Side-chain replacements in a minibinder against a DUF1330 domain-containing protein

An arginine on a helix of the target, a DUF1330 domain-containing protein from a Rhodospirillaceae bacterium, is the most distinctive residue of this site. Aromatic side chains, positive charges and the C-terminal residue of an 88-residue minibinder all gather around it.

Target sequence: MACGYYVVELDVKHPEMMPRYRELIGPTLATFEGDVLAASENITHLEGEPAPLSRAVIIRFPSAEQAVAWFRSDDYAEALSIRDKACISRSYVVEGM

Starting binder sequence: MTEEEKKRVLRIIRETVKGEPNAYIFRKEPNAFYISVPGKIVVVVALENGKIKIFVFPLDENGNVKRIDEYEWTLREFKYSIAFILFV

All structures and binding changes described here are computational predictions, not experimental observations.

The arginine is target Arg22. The binder's fifth strand meets target Pro19, Arg22, Glu23 and Pro27, while its second helix touches the same helical stretch and reaches the following loop and strand, from Glu33 to Val36. Each step makes one or two replacements in the incumbent, the best design so far, which is initially the starting binder.

Step 1. Isoleucine in place of Arg76, in the binder's second helix, is predicted to be damaging. The arginine forms a salt bridge with target Glu33 and a hydrogen bond to the backbone of target Ala30, whereas isoleucine only grazes Ala30. Losing these polar links probably outweighs the hydrophobic contacts that binder Phe84 picks up elsewhere.

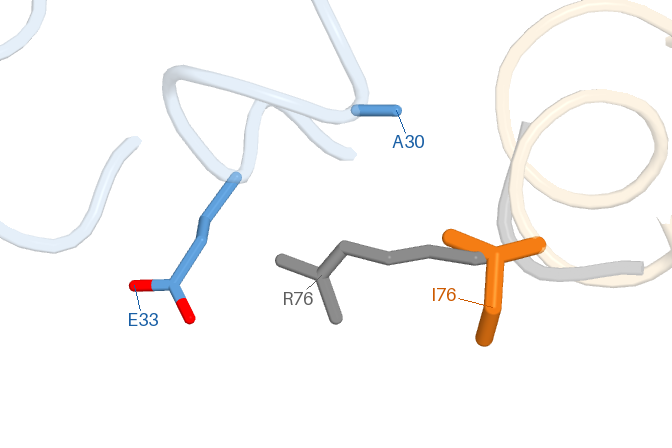
Isoleucine in place of Arg76 near target Ala30 and Glu33, with the old side chain gray, the new one orange and target residues blue. The close-ups each come from a single predicted structure, whose polar contacts are dashed; only those that persist from model to model count as bonds in the text.

Step 2. Glutamine in place of Glu77, the next residue in that helix, is predicted to be tolerated. The amide keeps the contact with target Pro27 and adds Ala30, and binder Ser81 gains a hydrogen bond to the backbone of target Gly26. The negative charge seems dispensable, but the additions bring no clear benefit and the incumbent stays.

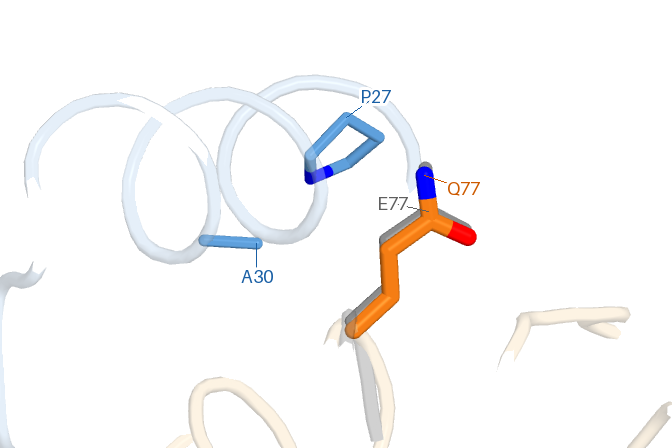
Glutamine in place of Glu77, beside target Pro27 and Ala30.

Step 3. With alanine in place of Val88, the binder's last residue, the predicted effect is damaging. The backbone hydrogen bond to target Arg22 survives, but the one to target Arg55 disappears, along with the packing against target Val57. A methyl group may be too small to seat the end of the chain.

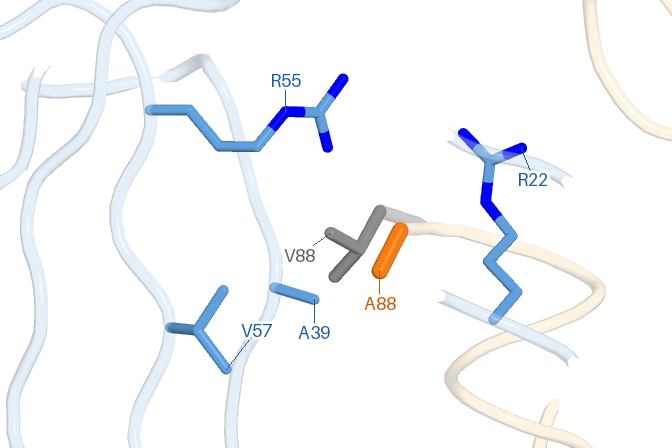
Alanine in place of Val88, among target Arg22, Ala39, Arg55 and Val57.

Step 4. Leucine in place of Tyr80, in the second helix, is predicted to be severely damaging. Tyrosine spreads across target Leu29, Ala30, Glu33, Gly34 and Asp35, while the leucine variant cannot be placed reliably on the target. This partly polar surface may need a flat ring with a polar edge, which leucine lacks.

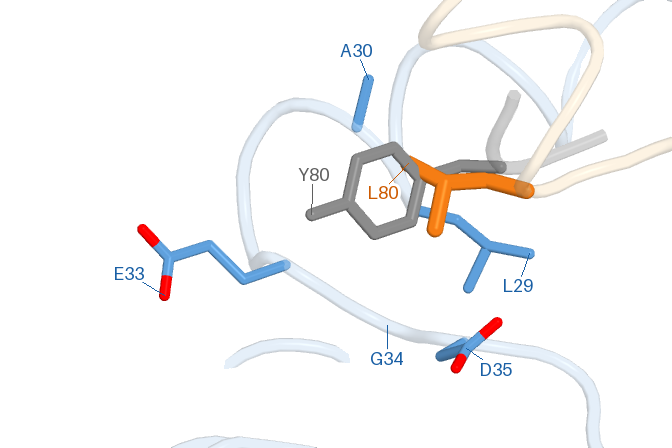
Leucine in place of Tyr80, with target Leu29, Ala30, Glu33, Gly34 and Asp35.

Step 5. Arginines in place of both Tyr71 and Phe84 are predicted to be highly damaging. From the fifth strand, Tyr71 hydrogen-bonds to the backbone of target Pro19 and lies against Arg22 and Glu23. From the second helix, Phe84 meets target Tyr21, Arg22 and Ile25. No dependable complex emerges, plausibly because aromatic packing gives way to positive charge near Arg22, though neither replacement can be blamed individually.

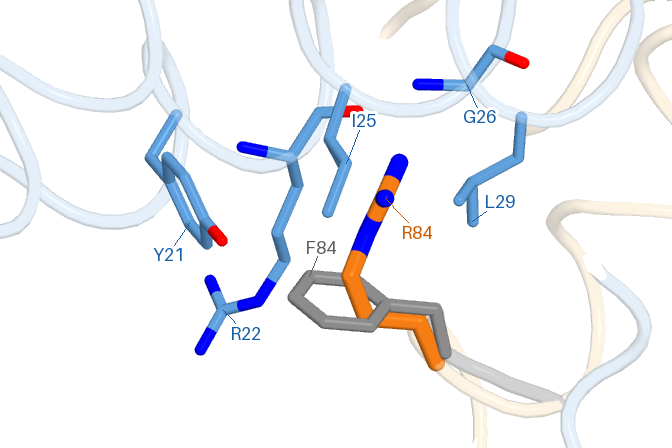
Arginine in place of Phe84, overlaid on the earlier design's pose, with target Tyr21, Arg22, Ile25, Gly26 and Leu29.

Step 6. Asparagine in place of Arg67, together with valine in place of Phe87, is predicted to be severely damaging. In the incumbent, the loop residue Arg67 sits near the like charge of target Arg22, and Phe87, at the end of the second helix, only brushes target Ala39 and Arg55. The variant has no trustworthy docked arrangement, and these sparse contacts do not explain why.

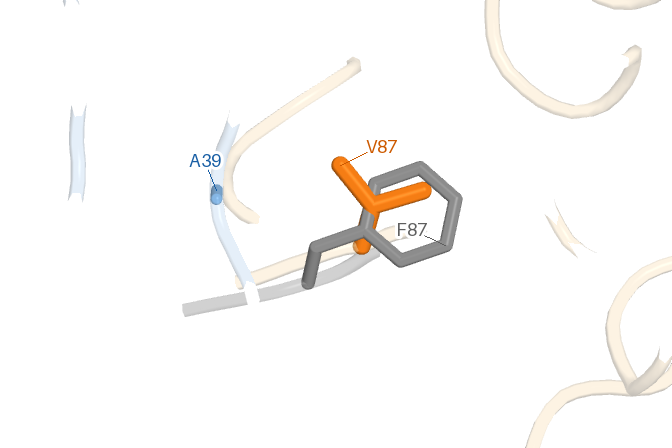
Valine in place of Phe87, near target Ala39.

Step 7. Combining alanine in place of Ile85 with tryptophan in place of Phe87 is predicted to be strongly damaging. Late in the second helix, alanine gives up most of isoleucine's contact with target Arg22, while the larger ring settles against target Ala39. Binder Tyr71 and Phe84 find new contacts, but Arg76 loses its salt bridge, Tyr80 leaves target Asp35 and Phe84 leaves target Arg22. The cost may lie in this wider rearrangement, which either replacement could cause.

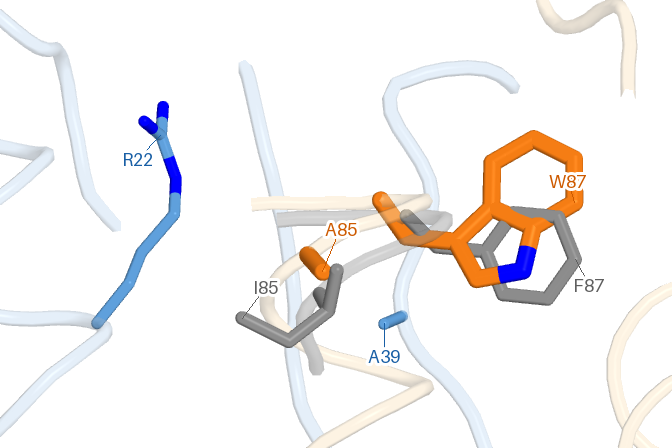
Tryptophan in place of Phe87 and alanine in place of Ile85, with target Arg22 and Ala39.

Step 8. Serine in place of Arg76 is predicted to be damaging. Like isoleucine, it scarcely reaches target Ala30 and forms neither the hydrogen bond there nor the salt bridge with target Glu33. Polarity alone is apparently insufficient without arginine's reach.

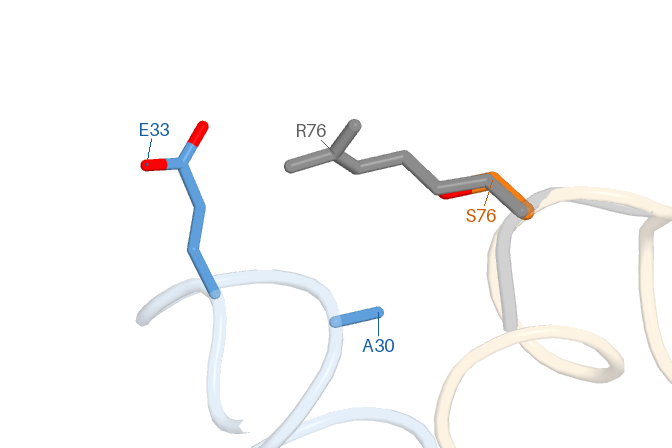
Serine in place of Arg76, near target Ala30 and Glu33.

Step 9. For leucines in place of both Arg76 and Glu77, the predicted effect is severely damaging. The original pair engages target Pro27, Ala30 and Glu33, and without it the binder's position becomes uncertain. Leucine side chains cannot hydrogen-bond, which fits the earlier losses at position 76, although the share due to position 77 is unknown.

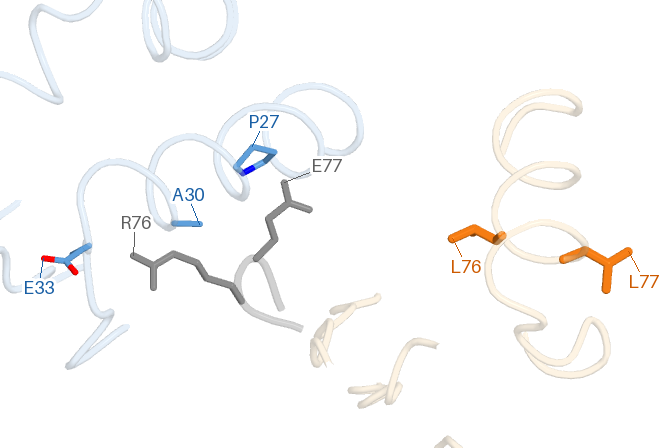
Leucines in place of Arg76 and Glu77, overlaid on the earlier design's pose, with target Pro27, Ala30 and Glu33.

Step 10. Methionine in place of Arg76 and alanine in place of Phe84 are jointly predicted to be highly damaging. No convincing complex is obtained. Methionine is long but cannot reproduce arginine's bonds to target Ala30 and Glu33, and alanine removes the ring that covers target Tyr21, Arg22 and Ile25. Both losses may contribute.

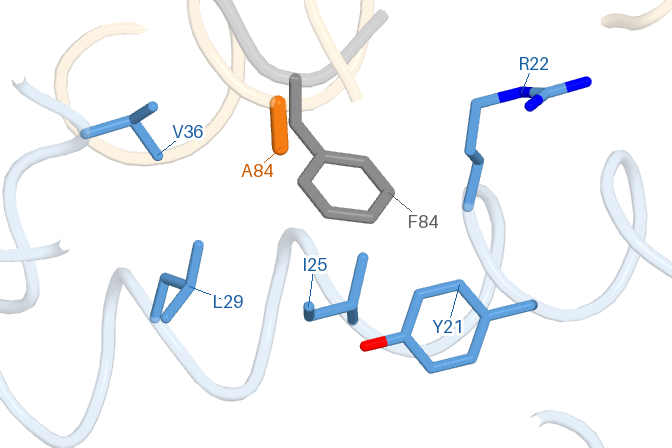
Alanine in place of Phe84, with target Tyr21, Arg22, Ile25, Leu29 and Val36.

Step 11. Arginine in place of Glu77 is predicted to be strongly damaging. It still touches target Pro27 and adds a salt bridge to target Glu23 and a hydrogen bond to that residue's backbone. However, binder Arg76 loses its bonds to target Ala30 and Glu33, and binder Tyr80 also parts from Glu33. An attractive new charge pair seems to come at the expense of more useful neighbouring contacts.

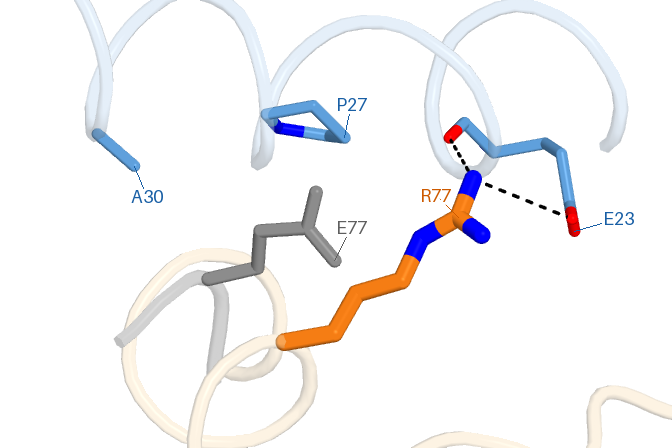
Arginine in place of Glu77, with target Glu23, Pro27 and Ala30.

Step 12. Tyrosine in place of Phe87 is predicted to be tolerated. The ring rests more fully on target Ala39 than phenylalanine does, with no clear gain. The end of the helix appears to have room for a hydroxyl, and the starting binder remains the incumbent.

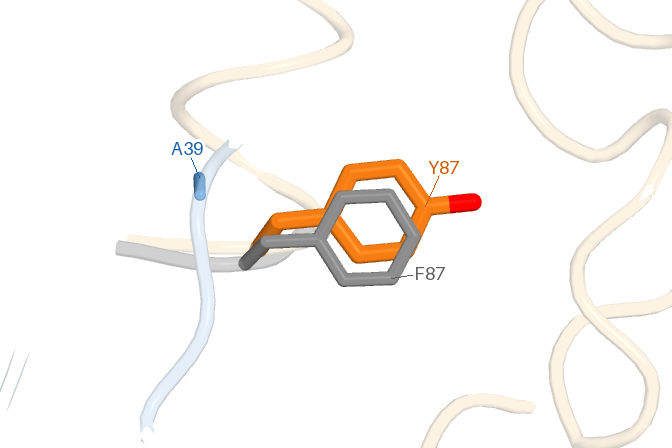
Tyrosine in place of Phe87, beside target Ala39.

Step 13. With glutamate in place of Trp73, in the fifth strand, the predicted result is severely damaging. Tryptophan lies against target Pro27, whereas the variant finds no well-defined position. Proline rings pair well with aromatic faces; glutamate offers no such surface and may also be repelled by nearby target Glu23.

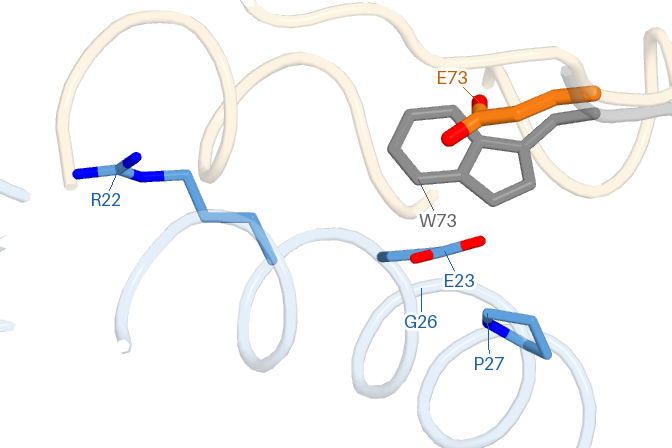
Glutamate in place of Trp73, with target Arg22, Glu23, Gly26 and Pro27.

Step 14. Tyrosine in place of Phe57, with histidine in place of Tyr80, is predicted to be advantageous, and both enter the incumbent. Binder position 57, in the fourth strand, makes no lasting target contact before or after. Histidine keeps target Leu29 and Ala30, gives up Glu33 and Asp35, adds Gly26 and hydrogen-bonds to the backbone of Gly34. Elsewhere, binder Arg67 is no longer close to target Arg22, binder Phe84 trades Arg22 for target Leu29, and binder Arg76 loses its salt bridge but rests against target Ala30, still hydrogen-bonded. A compact polar ring plausibly suits this glycine-lined patch, although the effects of the two replacements are not separated.

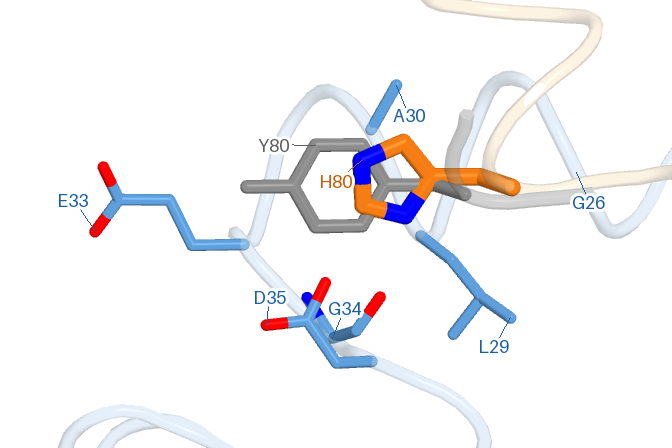
Histidine in place of Tyr80, with target Gly26, Leu29, Ala30, Glu33, Gly34 and Asp35.

Step 15. Phenylalanine in place of Trp73 is predicted to be advantageous and is carried forward. In the incumbent, tryptophan now leans on target Glu23, while phenylalanine spans both Glu23 and Pro27. The smaller ring seems to fit this helical face better, even though binder Tyr71 loses its hydrogen bond to target Pro19.

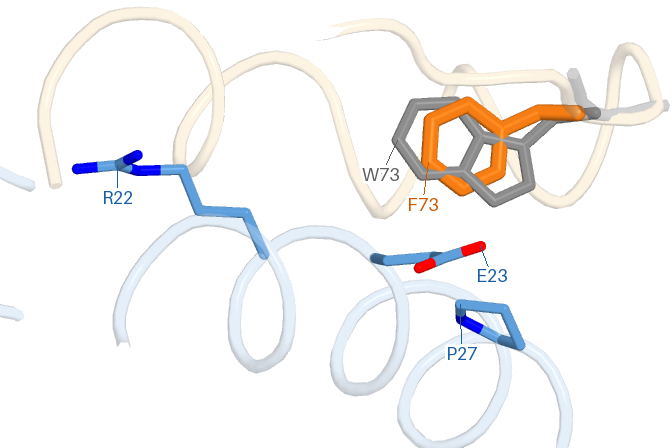
Phenylalanine in place of Trp73, with target Arg22, Glu23 and Pro27.

Step 16. Arginine in place of Lys40, in the binder's third strand, is predicted to be advantageous and joins the incumbent. Either side chain puts a positive charge near target Arg22, so the local contact does not explain the gain. The benefit may be indirect: binder Tyr71 recovers its hydrogen bond to target Pro19, and target Arg55 gains a backbone hydrogen bond from binder Phe87 and packing from binder Val88.

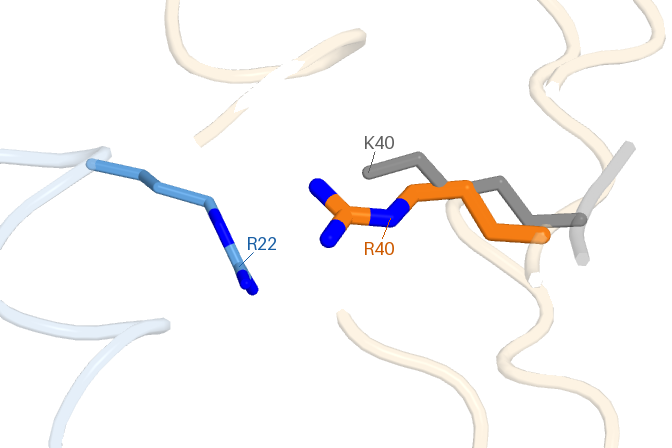
Arginine in place of Lys40, near target Arg22.

Step 17. Leucine in place of Arg40, paired with threonine in place of Val88, is predicted to be strongly damaging. Leucine removes the like charge near target Arg22 but makes no persistent target contact. Threonine forms backbone hydrogen bonds to target Arg22 and Arg55, yet valine's packing on Arg55 and the bond from binder Phe87 are lost. A disturbed chain end may be responsible, but so may the loss of Arg40, and neither replacement is kept.

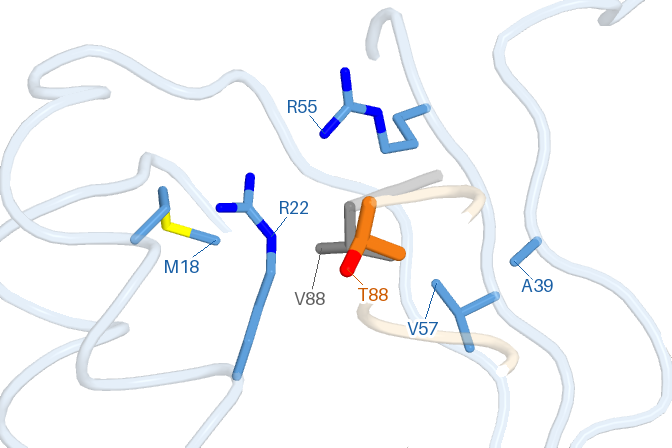
Threonine in place of Val88, with target Met18, Arg22, Ala39, Arg55 and Val57.

The best design overall is the incumbent from step 16, which carries Arg40, Tyr57, Phe73 and His80. It is predicted to be far better than the starting binder, and its interface is modelled with confidence.

Final binder sequence: MTEEEKKRVLRIIRETVKGEPNAYIFRKEPNAFYISVPGRIVVVVALENGKIKIFVYPLDENGNVKRIDEYEFTLREFKHSIAFILFV

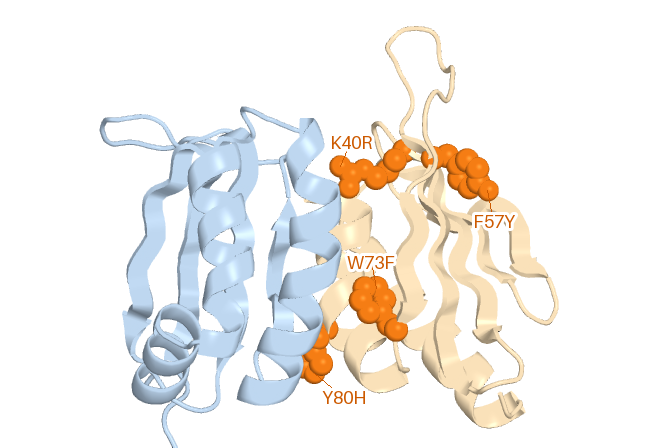
The whole final complex, with the target pale blue, the binder pale orange and the side chains that differ from the start as orange spheres.

The predictions favor a binder that lays rings along the target's helical face. Binder Tyr71 covers target Pro19, Arg22 and Glu23, and position 73 meets Glu23 and Pro27, with phenylalanine preferred to tryptophan. Position 80 suits a polar ring, such as a histidine that bonds to the backbone of target Gly34. Binder Phe84, never varied alone, occupies the hydrophobic patch of target Tyr21, Ile25, Leu29, Val36 and Val57.

Around these rings, the predictions favor arginine at binder position 76, long enough to hydrogen-bond to target Ala30, with glutamate or glutamine at 77, phenylalanine or tyrosine at 87, and valine at 88 beside target Arg22 and Arg55. Arginine is preferred to lysine at binder position 40, although the like charge nearby remains. The choices to avoid are glutamate at 73, isoleucine or serine at 76, arginine at 77, leucine at 80 and alanine at 88. Neither adding a salt bridge nor removing a like charge guarantees better predicted binding when the surrounding contacts are disturbed.